Antibody substitutions at the surface of a Thiodiazotropha STAS/SEC14 domain

This site on a STAS/SEC14 domain-containing protein from Thiodiazotropha poses a mixed chemical problem. Acidic, polar loops lie beside helices that expose hydrophobic side chains, so an antibody Fv must bury greasy surface while satisfying nearby charges and hydrogen-bonding groups.

Target sequence: MKYEESVDDSRGIIFVKTTGPLLRDELGPAAAATRAKAKELNYVLLFDFSESDNYLSLVDAVNWFKDYYDPVDTSLKHIRSAHLVGEQTEDFFQFVETAWLNRGGYVKVFRDEQSALEWLLGKP

Starting Fv: VH: QVQLVQSGGEVKKPGASVKVSCKASGYTENIPKLSWVRQAPGQGLEWMGWIRLKRGSTNYEQKFQGRVTMTTDTSTGTAYMELRSLTSDDTAVYYCARLHIIPKPRQPSEETEVWGQGTTVTVSS VL: DIQLTQSPDSLAVSLGERATINCKSSQSLYIEDFDITYLAWYQQKPGQPPKLLIYWASTRASGVPDRFSGSGSGTDFTLTISSLQAEDVAVYYCQQNLPFPVTFGGGTKVDIK

All structures and outcomes here were computed, with each change judged from a predicted interface rather than by experiment. H: and L: mark the antibody's heavy and light chains, each numbered sequentially, and unprefixed residues belong to the target. Each design was built on, and compared with, the baseline, meaning the best design up to that point.

1. L:F100T made the antibody far less likely to bind, by the model. L:Phe100, in CDR-L3, had rested against Tyr55, and the variant had no reliable pose. A small, polar threonine probably could not replace the broad face of an aromatic ring.

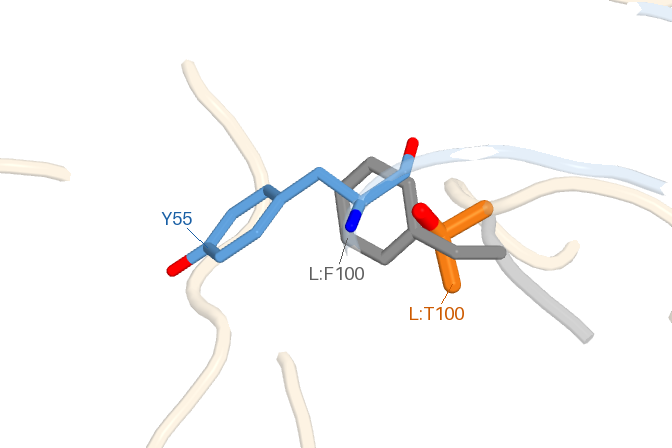
L:F100T beside Tyr55, overlaid on the baseline pose, with the old side chain gray, the new one orange and target residues blue. The close-ups each come from a single predicted structure, whose polar contacts are dashed; the discussion ignores those that don't recur across predictions.

2. L:P99L ranked far worse. L:Pro99 had only grazed Leu56 and Ser57, yet its replacement left the model unsure where the antibody sat. Proline restricts the backbone, so its role may have been to shape CDR-L3 for its neighbours.

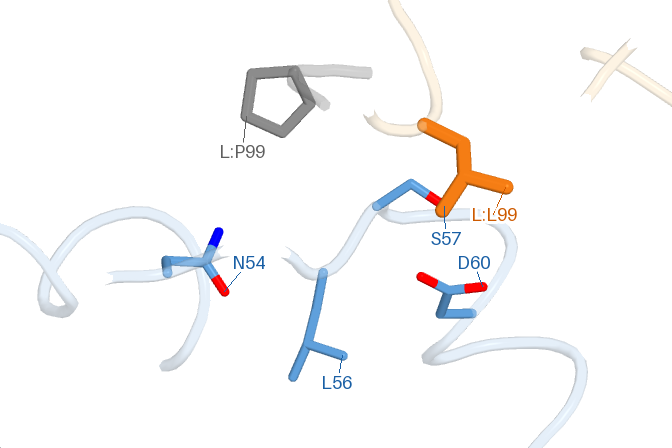
L:P99L on the baseline pose, near Asn54, Leu56, Ser57 and Asp60.

3. With L:I31Q and L:L98I together, the modelled interaction got much weaker, and no dependable pose emerged. L:Ile31 in CDR-L1 had touched Leu58 and Phe95, while L:Leu98 in CDR-L3 had met Leu58 through packing and a backbone hydrogen bond. Either glutamine's polarity or isoleucine's branching near the backbone could have disturbed this hydrophobic patch.

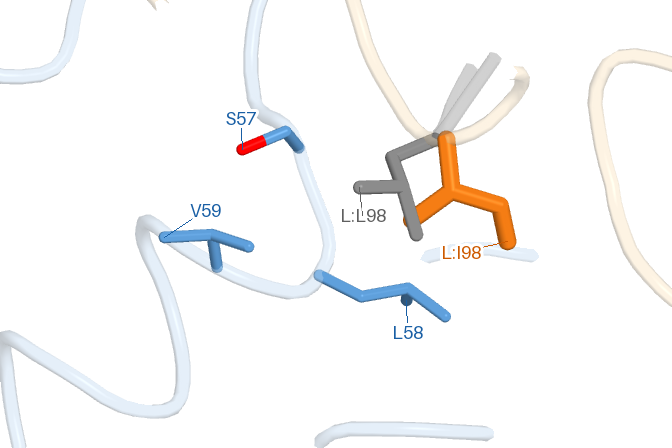
L:L98I on the baseline pose, with Ser57, Leu58 and Val59.

4. The pair H:R55Q and L:S28G ranked worse. H:Arg55 in CDR-H2 had formed a salt bridge with Glu87, whereas L:Ser28 in CDR-L1 only brushed Val59. Losing the charge is a plausible cause, but glycine may also have loosened its loop, and the variant's pose was too uncertain to interpret.

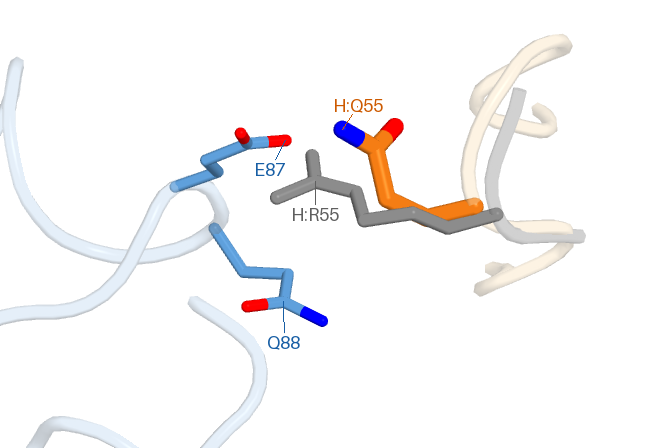
H:R55Q on the baseline pose, facing Glu87 and Gln88.

5. H:R52Y strengthened the modelled interaction and became the baseline. At this CDR-H2 position, arginine had leaned on Gln88. Tyrosine kept that contact, added packing on Asp53 and Asn54, and hydrogen-bonded to the Asn54 backbone. The pose shifted, bringing H:Trp50 onto Tyr55 and H:Arg55 to Glu51 and Ser52, while H:Asn59 lost its bond to Asn54 and L:Ile31 left Leu58 and Phe95. A flat ring with a polar tip seemed to suit the loop.

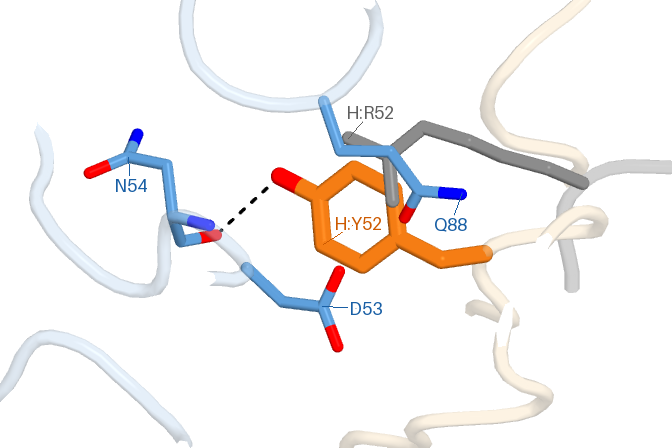
H:R52Y among Asp53, Asn54 and Gln88.

6. Combining H:P32L with L:L98F made binding far less likely, by the model. H:Pro32 in CDR-H1 had lain against Glu87, and L:Leu98 against Leu58 and Val59. The variant could not be placed with confidence. An altered heavy-chain loop or crowding by phenylalanine might each account for that.

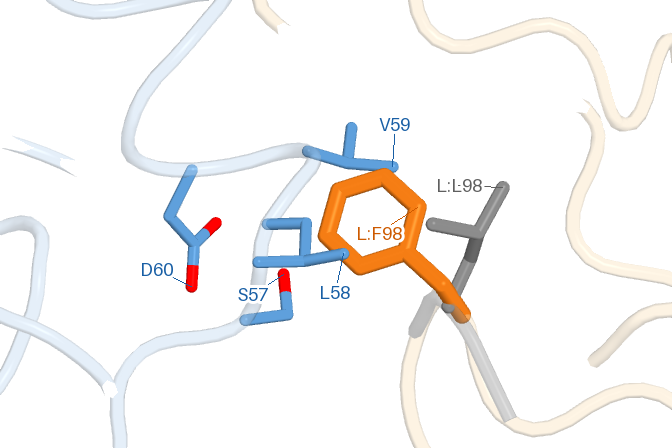
L:L98F on the baseline pose, next to Ser57, Leu58, Val59 and Asp60.

7. L:F34L ranked better and was carried forward. In CDR-L1, leucine touched Phe95 and Thr98 just as phenylalanine had. L:Ile31 moved from Val62 back to Leu58 and Phe95, and H:Arg106 gained a salt bridge with Glu97. The smaller side chain may have let the loop settle more comfortably against the helices.

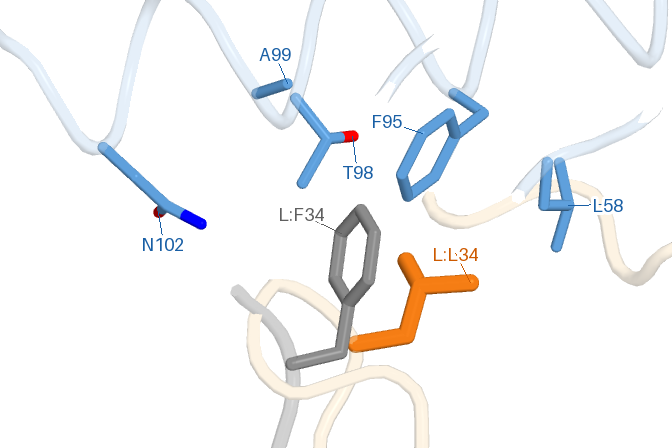
L:F34L with Leu58, Phe95, Thr98, Ala99 and Asn102.

8. H:P103V with H:E111Y gave a stronger modelled interaction, and both entered the baseline. Neither CDR-H3 position held a steady contact with the target before or after, and the H:Arg106 bridge to Glu97 disappeared. The contacts did not explain the gain. Loop shape or the removal of a negative charge may have contributed, but neither substitution was tested alone.

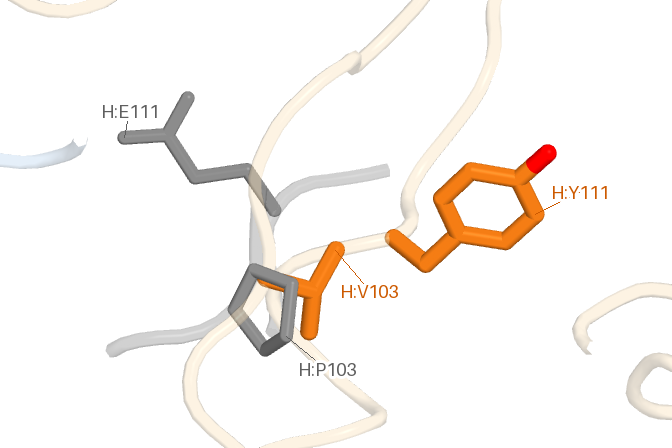
H:P103V and H:E111Y, with no target residue near enough to draw.

9. H:S57A left the ranking about the same, so serine stayed. This CDR-H2 residue had hydrogen-bonded to Asp53 and touched both Asp53 and Tyr55, whereas alanine kept only the packing on Asp53. The hydroxyl apparently added little, perhaps because exposed hydrogen bonds compete with water.

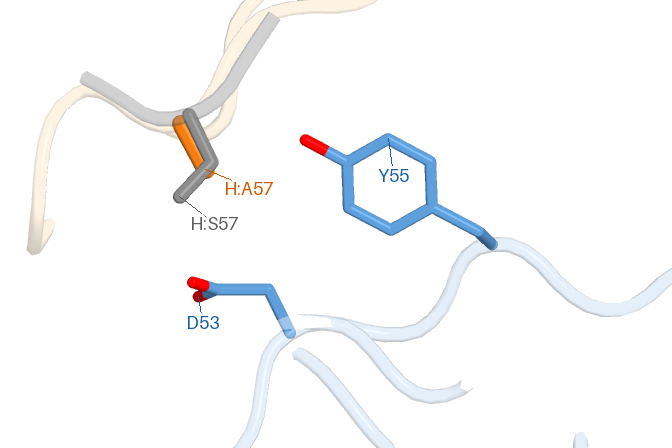
H:S57A beside Asp53 and Tyr55.

10. After H:T58A, the modelled interaction was much weaker. H:Thr58 in CDR-H2 had used its backbone to hydrogen-bond to Tyr55, but alanine made no lasting contact. H:Trp50 also left Tyr55, and H:Tyr52 lost its hold on Asp53 and the Asn54 backbone, although backbone bonds seen in the starting design returned elsewhere. Since alanine has the same backbone groups, threonine's side chain probably helped position the loop.

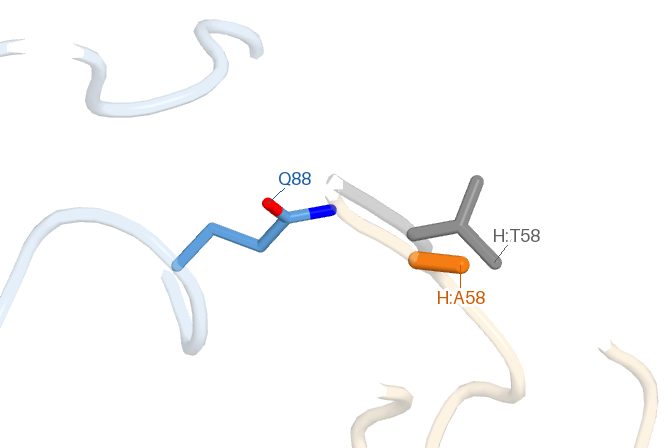
H:T58A near Gln88, with the old binder overlaid on the new pose.

11. L:Y38N ranked far worse. L:Tyr38 in CDR-L1 had covered Leu58, and the shorter, polar asparagine had no steady target partner. CDR-H3 traded the contact of H:Lys104 with Gln94 for new ones with Asp91, Gln94 and Glu97, which apparently could not make up for the missing ring.

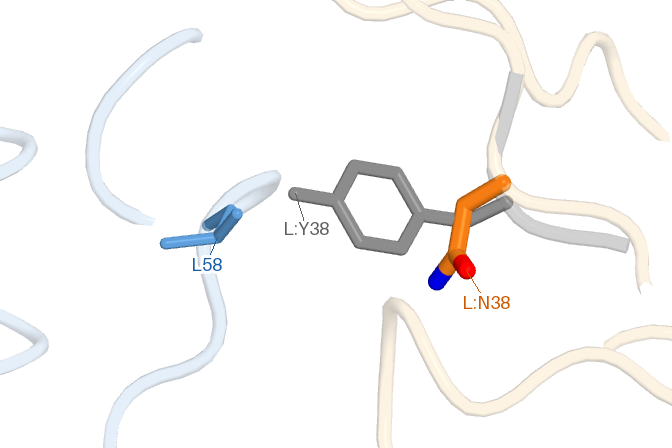
L:Y38N opposite Leu58.

12. The model found L:D33S far less likely to bind. L:Asp33 in CDR-L1 had formed a salt bridge with Arg103, hydrogen-bonded to Asn102 through side chain and backbone, and packed against Phe95 and Ala99. Serine retained only the backbone bond, and L:Ile31 slid from Leu58 to Val62. Aspartate's charge and reach both seemed suited to this polar rim.

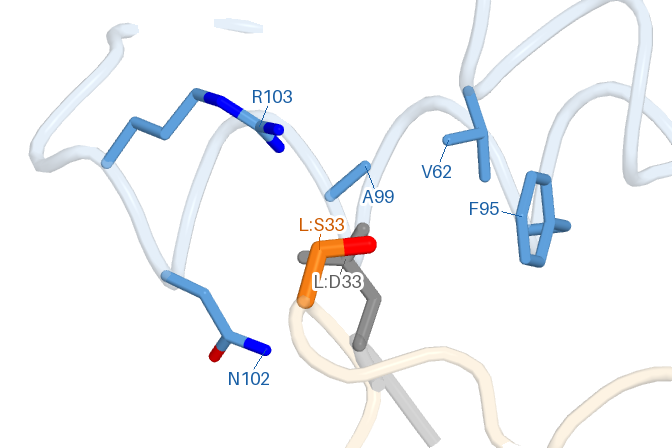
L:D33S with Val62, Phe95, Ala99, Asn102 and Arg103.

13. H:Y52R, restoring the original residue, weakened the modelled interaction sharply. Arginine kept the Gln88 contact and gained a salt bridge with Glu87, but gave up tyrosine's contacts with Asp53 and Asn54. H:Trp50 lost Tyr55, and H:Arg55 lost Glu51 and Ser52. As in design 5, tyrosine appeared to organize CDR-H2 as a whole, which a new salt bridge did not offset.

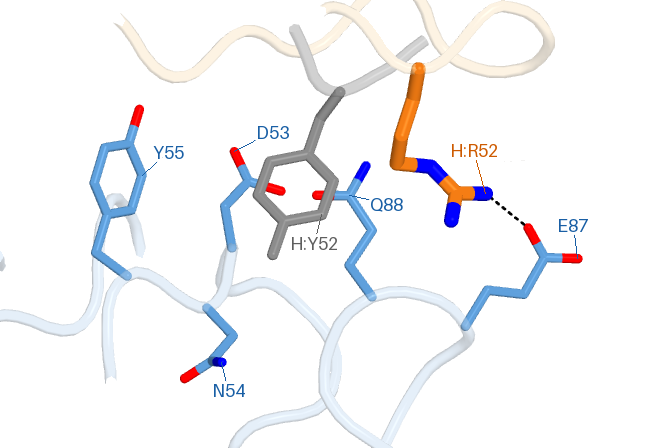
H:Y52R among Asp53, Asn54, Tyr55, Glu87 and Gln88.

14. L:L34T made little difference to the ranking, and leucine was retained. Threonine still touched Phe95 but no longer Thr98, while L:Ile31 exchanged Leu58 for Val62 and H:Asn59 left Tyr55. Together with design 7, this suggested that a modest side chain reaching Phe95 was enough here.

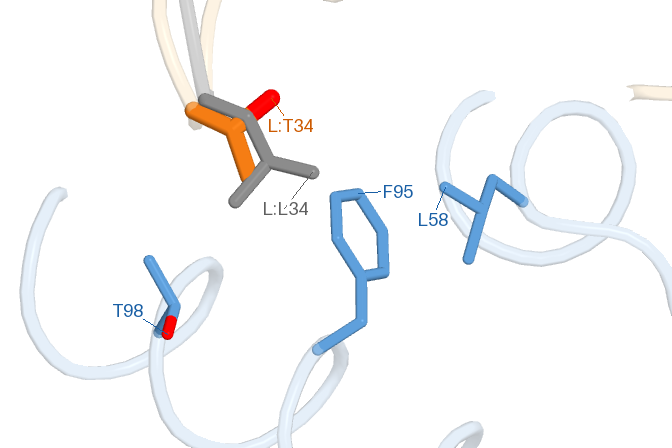
L:L34T near Leu58, Phe95 and Thr98.

The best overall was design 8, carrying H:R52Y, H:P103V, H:E111Y and L:F34L. It ranked far better than the start, and its interface was predicted with confidence.

Final Fv: VH: QVQLVQSGGEVKKPGASVKVSCKASGYTENIPKLSWVRQAPGQGLEWMGWIYLKRGSTNYEQKFQGRVTMTTDTSTGTAYMELRSLTSDDTAVYYCARLHIIVKPRQPSEYTEVWGQGTTVTVSS VL: DIQLTQSPDSLAVSLGERATINCKSSQSLYIEDLDITYLAWYQQKPGQPPKLLIYWASTRASGVPDRFSGSGSGTDFTLTISSLQAEDVAVYYCQQNLPFPVTFGGGTKVDIK

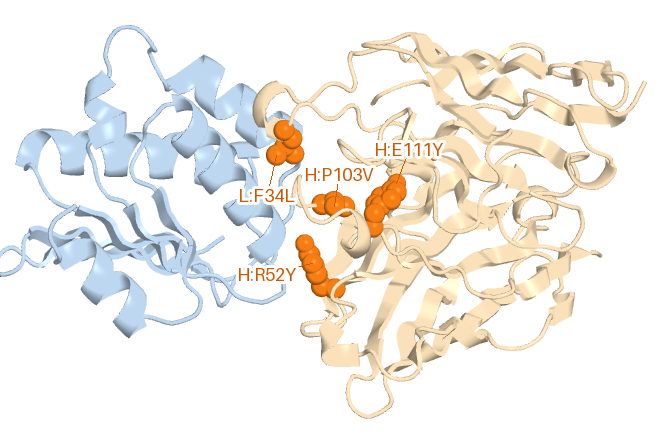
The final complex, with the target pale blue, the binder pale orange and the side chains changed from the start as orange spheres.

On the target's loops, the predictions favored a CDR-H2 fitted closely to the stretch from Glu51 to Tyr55. That meant tyrosine at H:52 for packing and a backbone hydrogen bond, threonine at H:58, and H:Trp50 against Tyr55. H:Arg55 supplied a positive charge for Asp53, while H:57 accepted serine or alanine.

On the helices, they favored hydrophobic cover for Leu58, Val59 and Phe95 from L:Ile31, L:Tyr38 and L:Leu98, a side chain smaller than phenylalanine at L:34, and aspartate at L:33 facing Asn102 and Arg103. The case for L:Ile31, L:Leu98 and H:Arg55 rested on contacts and paired substitutions only, and the CDR-H3 changes were supported only as a pair. The predictions argued against small polar replacements for L:Tyr38 or L:Phe100, removing the charge at L:33, leucine in place of L:Pro99, alanine at H:58, and arginine at H:52, even when it formed a salt bridge.